A lysine that meets both antibody chains at once stands out in this site on an ankyrin repeat domain-containing protein from Salmonella enterica. Around it lie aromatic rings, other charged side chains and a loop rich in serine and threonine.

The target, possibly one domain of the full protein: MNQKLKNNDSHNLFRIKSSEELSKLLSTGTDINMLTSSGQNALFHCKYPELMKEMINAGININQTDTLDRNALFYTLFPETLSVLTEHGIDINHTDTLGRNAFFTLMTLNLPGY

The starting antibody Fv: VH: QVQLQESGPGLVKPSETLSLTCTVSGFTGSNYQSHWVRQAPGKGLEWLGVIDQDGITEYNTPFTSRLTISVDTSKNQFSLKLSSVTAADTAVYYCARGPNDVPEHWGQGTLVTVSS VL: EIVLTQSPDFQSVTPKEKVTITCRASQSVRRFLHWYQQKPDQSPKLLIKHGTTLESGIPSRFSGSGSGTDFTLTINSLEAEDAATYYCQQILYDPFTFGQGTKLEIK

Structure prediction before any mutation:
Amino acid sequence: MNQKLKNNDSHNLFRIKSSEELSKLLSTGTDINMLTSSGQNALFHCKYPELMKEMINAGININQTDTLDRNALFYTLFPETLSVLTEHGIDINHTDTLGRNAFFTLMTLNLPGY
Amino acid sequence: QVQLQESGPGLVKPSETLSLTCTVSGFTGSNYQSHWVRQAPGKGLEWLGVIDQDGITEYNTPFTSRLTISVDTSKNQFSLKLSSVTAADTAVYYCARGPNDVPEHWGQGTLVTVSS
Amino acid sequence: EIVLTQSPDFQSVTPKEKVTITCRASQSVRRFLHWYQQKPDQSPKLLIKHGTTLESGIPSRFSGSGSGTDFTLTINSLEAEDAATYYCQQILYDPFTFGQGTKLEIK
């Protein structure tokens, strides 16, 4: 299943960088819980901690899992966005289809700040 | 071994559409982004846009009205179409791919000349 | 748009020297900055990702440091094959801009 060409509102939700952009999209009726073909919502690759907080406050599903049975924690690269997810109650012990948790994934990526 | 190869016409007439395809082999990741970058002769690098594994795109602002990036996962390809070209669009065009918006793998580049 | 200003634009260097190249961003890009090497008639090659992380297969004489607005690429003991043009790129904000480049030549 592949949602290759979405309308501009769908593309914008996954590429927005600020609370102002989020507010604009929501005012046009954009579904904050829309999913990519991989089953991921907008939290999964968000780089912006304040935007993440606002999406969570606007009702995005922090417990969303993708087609690999991974939540957003598996894809969070940096401490400031990791902190947003953990402070808002993401399941830190969730395991993917291979039985691995996000801690294993973060250790193997050798990212700065970890 | 990951390889990216750009293909398409090397000469395009003004006002027409520049069309390029990048063929990817040996890439096994499921979470990746595919980029187009260009470099005018003797100049620096200019990012044009990106498409991810789900077909979600982002374009450099000056190109939003003229640029389309698309993907054909069945052929391991992604493509660029740039409409209404002028001589200012003459450049070497690179495709690149990698996870986490990091373009780890690059094609060798293809020169496209816009000339009457 | 975030402007990345590299320094110097050009440097003539001697093998075995320590070389530093800087990249200054017009606003904070946190750690979302990458370094590339481009030899004549070749595509860019990723050296450093996220400011400090050495890409697999890149010699350990290359290192990156910095975050926010000020970043440095260091070549600890220059080799002749390191003559190239070096670019920084930020990927935090659209468009994903590159610096203007720094050309290193061998004396």
């Amino acid at each position: 299943m592949n949602q290759k060409l979405k309308n501009n509102d769908s593309h914008n939700l996954f590429r927005i960088k600020s609370s102002e952009e989020l507010s604009k999209l929501l005012s046009t009726g954009t579904d904050i819980n829309m999913l990519t073909s991989s089953g991921q919502n907008a939290l999964f690759h968000c780089k912006y901690p304040e935007l993440m907080k606002e999406m969570i406050n606007a009702g995005i599903n922090i417990n969303q899992t993708d087609t690999l049975d991974r939540n957003a924690l598996f894809y969070t690269l940096f401490p400031e966005t990791l902190s947003v997810l953990t402070e808002h109650g993401i399941d830190i012990n969730h395991t993917d289809t291979l039985g691995r948790n996000a801690f294993f994934t973060l250790m193997t990526l050798n990212l700065p700040g970890y | 071994q990951v390889q990216l190869q750009e293909s398409g016409p090397g000469l395009v007439k003004p006002s027409e559409t520049l069309s390029l395809t990048c063929t990817v082999s040996g890439f096994t990741g499921s979470n990746y982004q595919s980029h187009w970058v260009r470099q005018a002769p003797g100049k620096g690098l200019e990012w044009l846009g990106v498409i991810d594994q789900d077909g979600i795109t982002e374009y450099n602002t000056p190109f939003t009205s003229r640029l389309t990036i698309s993907v054909d996962t069945s052929k391991n390809q992604f493509s660029l179409k740039l409409s209404s070209v002028t001589a200012a669009d003459t450049a070497v065009y690179y495709c690149a791919r990698g996870p986490n918006d990091v373009p780890e793998h690059w094609g060798q580049g293809t020169l496209v000349t816009v000339s009457s | 748009e975030i402007v990345l200003t590299q320094s110097p634009d050009f440097q003539s260097v001697t093998p075995k020297e320590k070389v530093t190249i800087t990249c200054r961003a017009s606003q904070s890009v946190r750690r979302f900055l990458h370094w590339y090497q481009q030899k004549p008639d070749q595509s860019p090659k990723l050296l450093i990702k996220h400011g400090t992380t050495l890409e697999s297969g890149i010699p350990s004489r290359f290192s990156g440091s910095g975050s926010g607005t000020d970043f440095t690429l260091t070549i600890n003991s220059l080799e002749a094959e390191d003559a190239a043009t070096y670019y920084c790129q930020q990927i935090l904000y659209d468009p994903f801009t590159f610096g203007q480049g720094t050309k290193l030549e061998i004396k």

Every structure here is modelled, and every verdict on binding comes from computation rather than measurement. Antibody residues are marked HC (heavy chain) or LC (light chain) and numbered sequentially along each chain; unmarked residues belong to the target. Each mutant is made from and compared with the reference, the best design so far, and its swaps are kept only if it comes out ahead.

Q: HC Ile56, in CDR-H2, rests against His11, Phe14 and Arg15. What does HC Ile56Glu do?

A: Predicted binding is about the same. The pose shifts, and the glutamate only grazes Asn12 and Arg15. Its negative charge near the arginine may offset the lost hydrophobic contact.

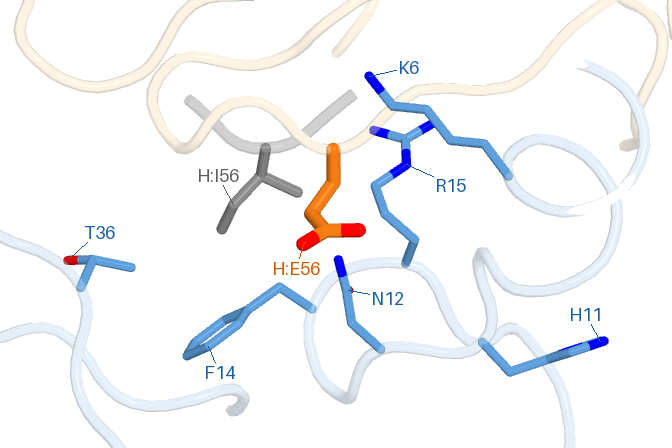
HC Ile56Glu beside His11, Phe14 and Arg15, with the old side chain gray, the new one orange and target residues blue. The close-ups each come from a single predicted structure, whose polar contacts are dashed; the text counts only contacts that most of the models share.

Q: HC Thr57 brushes His11, while LC Arg31, in CDR-L1, lies against Phe78 and forms a salt bridge with Glu80. How does HC Thr57Val with LC Arg31Leu fare?

A: The mutant comes out roughly level in the prediction. In a shifted pose, the valine skims Lys6, Asn7 and Arg15, and the leucine meets Phe78 and Pro112. New nonpolar contact plausibly makes up for the missing salt bridge.

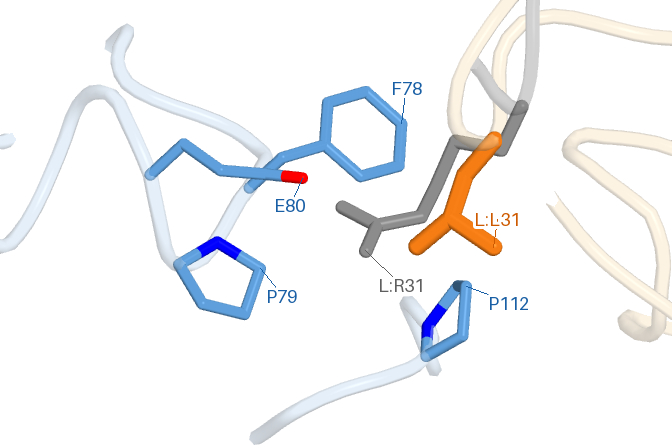
LC Arg31Leu with Phe78, Glu80 and Pro112.

Q: HC Asp54, in CDR-H2, sits against Thr36 and hydrogen-bonds to Ser37. What follows from HC Asp54Ser?

A: The swap is predicted to weaken binding. No reliable pose emerges, so the new contacts are unknown. A carboxylate is a good acceptor for this loop's hydroxyl groups, and the shorter, neutral serine probably serves them less well.

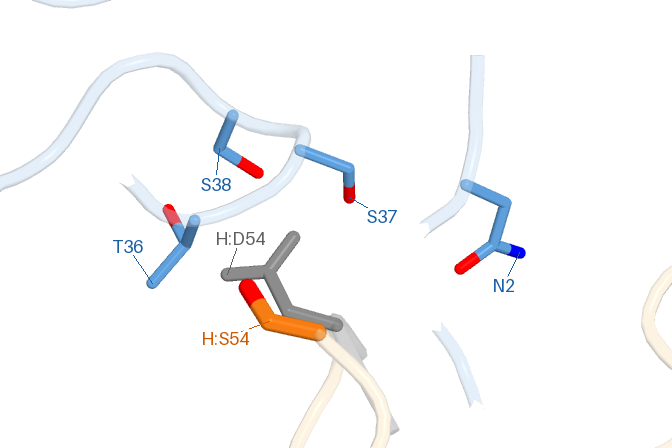
HC Asp54Ser laid onto the reference pose, near Thr36, Ser37 and Ser38.

Q: LC Arg30 and LC Arg31 both form salt bridges with Glu80; the former also bonds to the Lys47 backbone, and the latter touches Phe78. What happens with LC Arg30Ser and LC Arg31Gly?

A: Predicted binding is weaker, and the mutant cannot be placed with confidence. Removing both positive partners of Glu80 is a likely cause, though glycine may also loosen the loop.

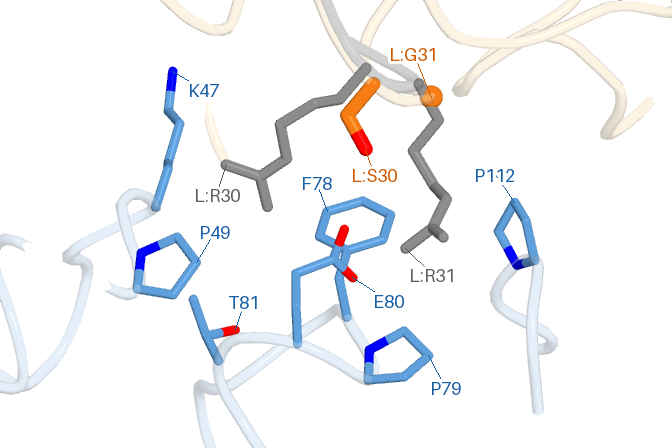
LC Arg30Ser and LC Arg31Gly overlaid on the reference pose, with Lys47, Phe78 and Glu80.

Q: LC Ile91, in CDR-L3, hydrogen-bonds to Lys47 through its backbone. What is the effect of LC Ile91Met?

A: The prediction hardly changes. Methionine keeps the bond, as one might expect of a main-chain contact. Elsewhere, HC Asp101 loses its salt bridge with Arg15 at no evident net cost.

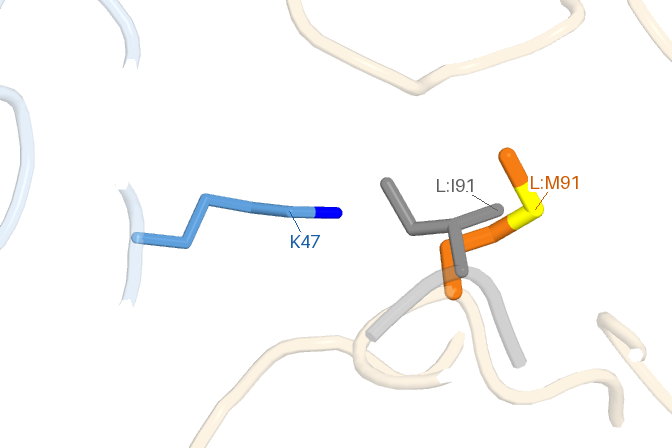
LC Ile91Met next to Lys47.

Q: LC Thr52, in CDR-L2, just reaches Pro112, and LC Leu92 lies against Tyr48 and bonds to it through the backbone. How do LC Thr52Gln and LC Leu92Phe do together?

A: They are predicted to improve binding, and this mutant becomes the reference. The glutamine settles against Pro112, while the phenylalanine keeps the backbone bond and covers both Lys47 and Tyr48. The pose shifts: LC Asp94 gains a salt bridge with Arg15, and hydrogen bonds from HC Asn31 to His45 and from LC Arg30 to Lys47 disappear. Fuller packing and the new charge pair may explain the gain, but neither swap can be credited alone.

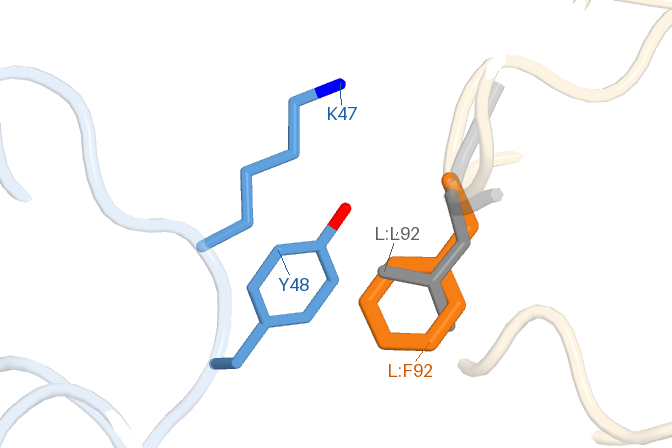
LC Leu92Phe with Lys47 and Tyr48.

Q: LC Phe92 now contacts Lys47 and Tyr48, and LC Asp94 pairs with Arg15. What comes of LC Phe92Tyr plus LC Asp94Glu?

A: This mutant comes out behind in the prediction. The tyrosine holds Tyr48 but leaves Lys47, the glutamate bridges to both Arg15 and Lys17, and HC Asn31 regains its bond to His45. Lost packing or a poorer fit of the longer acid may outweigh these additions.

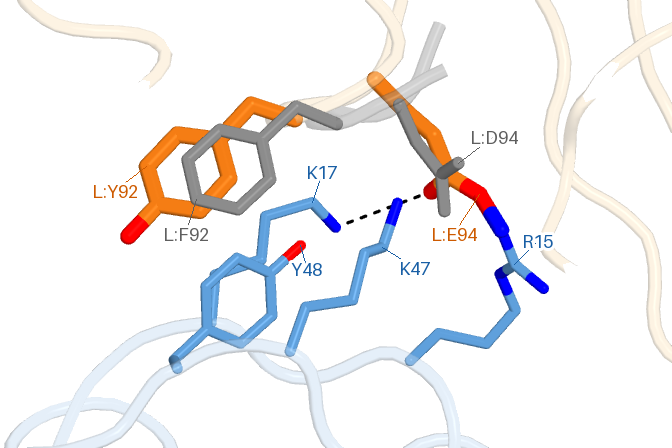
LC Phe92Tyr and LC Asp94Glu among Arg15, Lys17, Lys47 and Tyr48.

Q: HC Thr57 lightly touches Asn7 and Arg15, and LC Ile91 makes its backbone bond to Lys47. What about HC Thr57Lys with LC Ile91Thr?

A: Predicted binding is stronger, so both swaps enter the reference. The lysine only brushes Arg15, the threonine keeps the backbone bond, and HC Asn31 gains a hydrogen bond to Gln40. Contacts at the swapped positions do not explain the gain, which may be indirect.

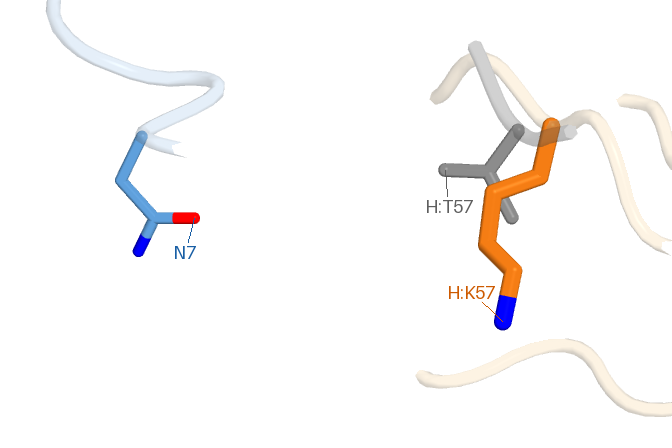
HC Thr57Lys shown with Asn7.

Q: HC Asp54 now hydrogen-bonds to Thr36, Ser37 and Ser38, and LC Arg31 still engages Phe78 and Glu80. How does HC Asp54Ser with LC Arg31Leu compare?

A: The pair is predicted to impair binding severely. The serine touches Thr36 but bonds only to Ser37, and the leucine trades Glu80 for Pro112. Contacts elsewhere with Gln40, His11 and Pro49 also go. The serine is the likelier cause, since it fell behind alone, whereas the leucine was tolerated in an earlier pair.

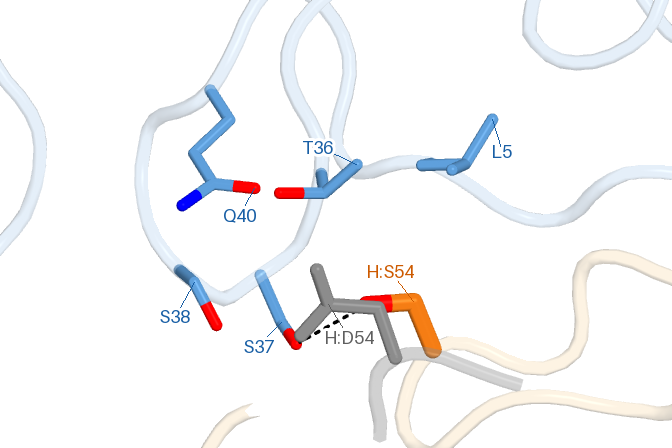
HC Asp54Ser beside Thr36, Ser37, Ser38 and Gln40.

Q: LC Thr91 and LC Phe92 make backbone bonds to Lys47 and Tyr48 respectively, and the ring lies against both. What do LC Thr91Tyr and LC Phe92Leu do?

A: They leave predicted binding about where it was. The backbone bonds persist, and leucine reaches the same residues as the ring. LC Arg30 regains its bond to Lys47, while HC Asp101 loses its bridge to Arg15. An aromatic ring at LC 92 seems dispensable, at least beside this tyrosine.

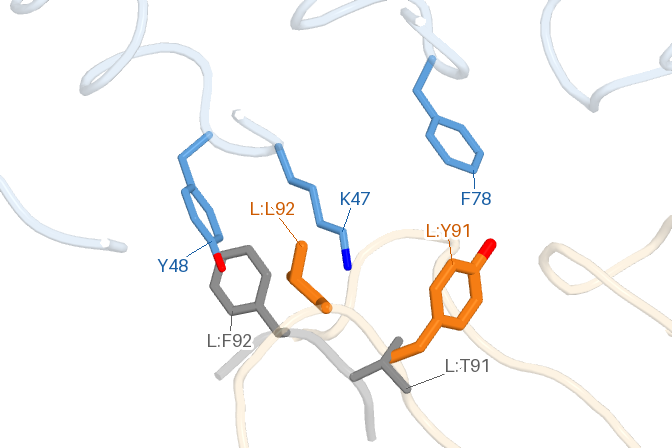
LC Thr91Tyr and LC Phe92Leu with Lys47, Tyr48 and Phe78.

Q: With LC Thr91 bonded to Lys47 and LC Asp94 paired with Arg15, what results from LC Thr91Ser and LC Asp94Glu?

A: The swaps are predicted to weaken binding. Serine keeps the backbone bond, and glutamate again bridges Arg15 and Lys17, so the contacts show no obvious loss. Both mutants carrying this glutamate fall behind, which suggests that the shorter aspartate fits better, although neither isolates the swap.

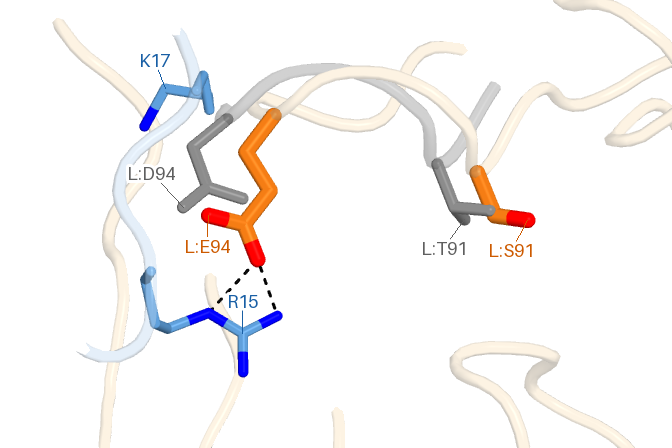
LC Thr91Ser and LC Asp94Glu, with Arg15 and Lys17.

Q: LC Asp94Gln replaces that same partner of Arg15 with a longer, neutral amide. How does it fare alone?

A: Predicted binding is far weaker. The glutamine makes a backbone hydrogen bond to Lys17 but cannot form a salt bridge. Arg15 also loses HC Asp101 and pairs with HC Glu58 instead. That rearrangement apparently cannot replace a well-placed negative charge at LC 94.

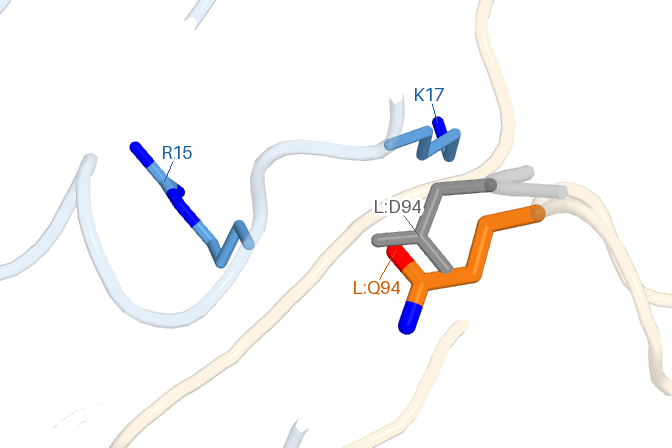
LC Asp94Gln near Arg15 and Lys17.

Q: HC Ser30, in CDR-H1, makes glancing contact with Leu68. What does HC Ser30Thr change?

A: The mutant roughly ties with the reference in the prediction. Threonine, with its extra methyl group, sits more snugly against Leu68, but the added contact is probably too small to matter.

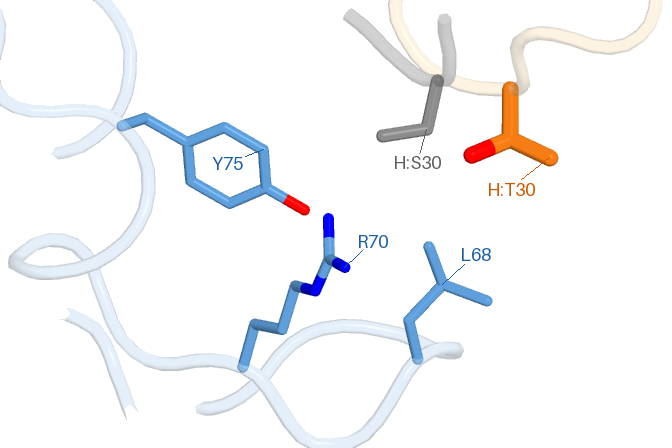
HC Ser30Thr with Leu68, Arg70 and Tyr75.

Q: HC Asn31 bonds to Gln40 and leans on Tyr75, while HC Asp54 holds the loop from Thr36 to Ser38. What is predicted for HC Asn31Ser with HC Asp54Tyr?

A: The mutant comes out far behind. The serine has no lasting target contact, and the tyrosine touches Thr36 and Ser38 but bonds only to Ser38. HC Ile56 also leaves His11. A thinner hydrogen-bond network is the likely reason, and either swap could contribute.

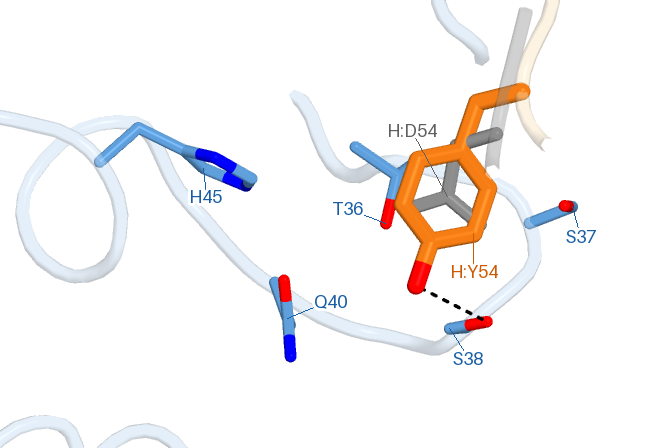
HC Asp54Tyr beside Thr36, Ser37 and Ser38.

Q: HC Ser30 grazes Leu68, and HC Ile56 nestles among His11, Phe14, Arg15 and Thr36. What happens with HC Ser30Pro and HC Ile56Thr?

A: Together they are predicted to weaken binding greatly. The proline meets Leu68 and makes a backbone bond to Ser38, but the threonine retains only Arg15. HC Asn31 loses Gln40 and Tyr75, and HC Asp54 gives up its bond to Thr36 while drawing closer to Ser37. Since glutamate was tolerated at HC 56 in the starting design, lost packing may not be the whole story; proline could be disturbing its neighbour.

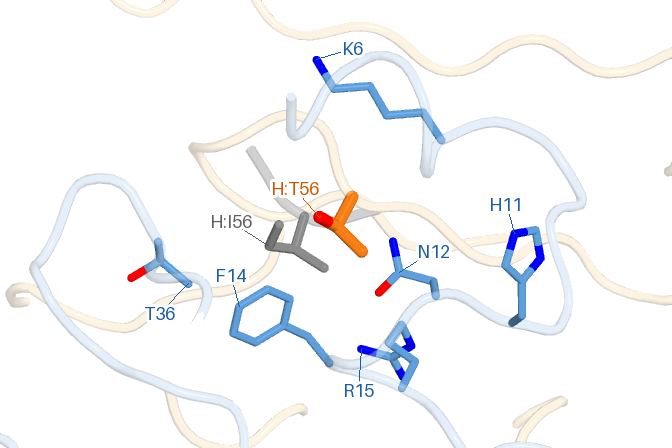
HC Ile56Thr with His11, Phe14, Arg15 and Thr36.

Q: HC Asp54 bonds along the serine-threonine loop, and LC Arg31 contacts Phe78 and Glu80. How do HC Asp54Asn and LC Arg31His compare?

A: Predicted binding is weaker. In a shifted pose, the asparagine bonds to Ser37 and Ser38 but no longer to Thr36 or the Ser38 backbone. The histidine meets Phe78 and Pro112 without a salt bridge, LC His50 gains Leu111, and LC Arg30 leaves Pro49. Asparagine resembles aspartate in size, so the carboxylate itself may matter, though the histidine could share responsibility.

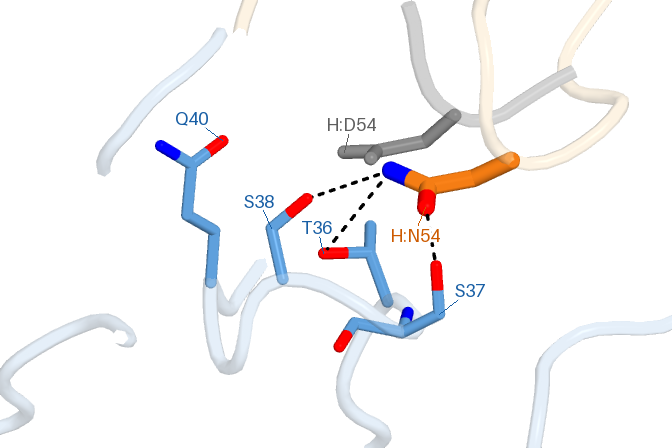
HC Asp54Asn near Thr36, Ser37, Ser38 and Gln40.

Q: HC Asp101, in CDR-H3, forms salt bridges with Arg15 and Lys47, and HC Asp54 bonds to Thr36, Ser37 and Ser38. What follows from HC Asp54Ala with HC Asp101Lys?

A: The swaps are predicted to impair binding sharply, and no dependable pose is found. Alanine's side chain cannot hydrogen-bond, and lysine would bring positive charge to a basic patch. Both are plausible causes, and this mutant cannot separate them.

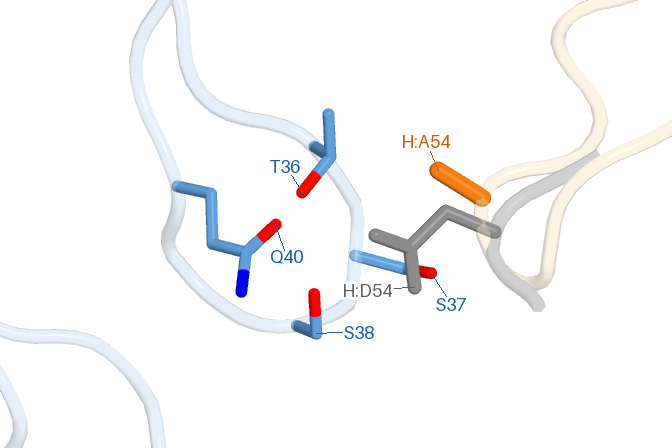
HC Asp54Ala placed on the reference pose, with Thr36, Ser37 and Ser38.

Q: LC Phe32, in CDR-L1, lies against Lys47 and Phe78. What does LC Phe32Tyr do?

A: It is predicted to strengthen binding, and the mutant becomes the reference. Tyrosine touches the same residues, so the contacts do not explain the gain. Its hydroxyl may suit the polar surroundings of Lys47, but no new hydrogen bond appears.

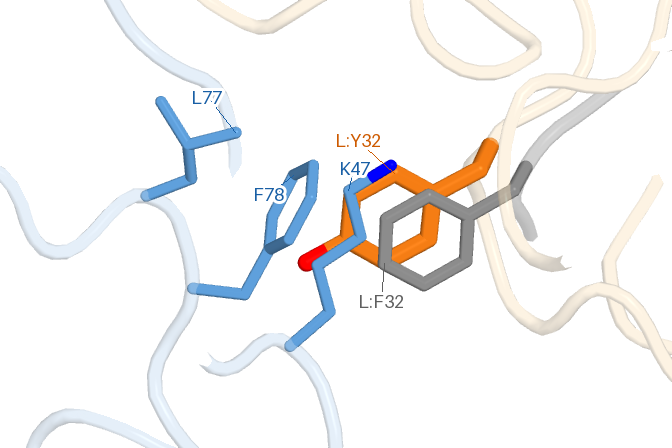
LC Phe32Tyr with Lys47, Leu77 and Phe78.

The best design overall carries HC Thr57Lys, LC Phe32Tyr, LC Thr52Gln, LC Ile91Thr and LC Leu92Phe. Its predicted binding is far stronger than that of the start, and its interface is modelled with confidence.

Its sequence: VH: QVQLQESGPGLVKPSETLSLTCTVSGFTGSNYQSHWVRQAPGKGLEWLGVIDQDGIKEYNTPFTSRLTISVDTSKNQFSLKLSSVTAADTAVYYCARGPNDVPEHWGQGTLVTVSS VL: EIVLTQSPDFQSVTPKEKVTITCRASQSVRRYLHWYQQKPDQSPKLLIKHGQTLESGIPSRFSGSGSGTDFTLTINSLEAEDAATYYCQQTFYDPFTFGQGTKLEIK

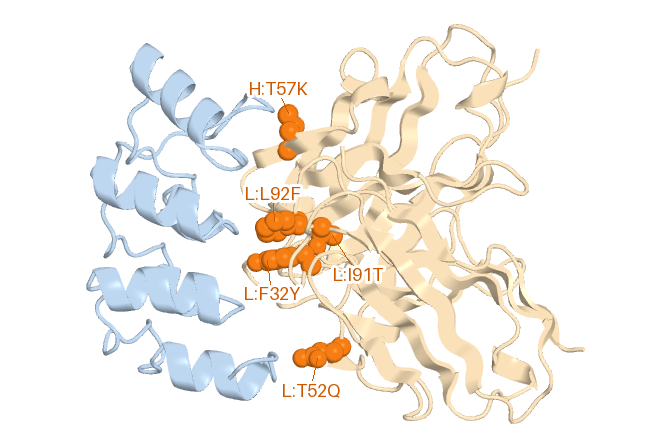
The final complex, with the target pale blue, the binder pale orange and side chains that differ from the start as orange spheres.

The predictions favor short acidic side chains facing this target's hydroxyl and basic groups. The clearest cases are HC Asp54 at the loop from Thr36 to Ser38 and LC Asp94 at Arg15. HC Asp101 pairs with Lys47 and Arg15, though its bridge to Arg15 appears expendable, and HC Asn31 supplies an amide for Gln40.

Around Lys47, Tyr48 and Phe78, they favor tyrosine at LC 32, the only gain traced to a single swap, and a hydrophobic residue such as phenylalanine or leucine at LC 92. LC 91 bonds through its backbone and accepts varied side chains. LC Gln52 and HC Lys57 belong to the favored design, but their separate contributions are unknown.

The predictions argue against replacing HC Asp54 or neutralizing LC Asp94. On the less certain evidence of paired swaps, they also discourage glutamate at LC 94, lysine at HC 101, proline at HC 30 together with threonine at HC 56, and stripping away both LC arginines near Glu80.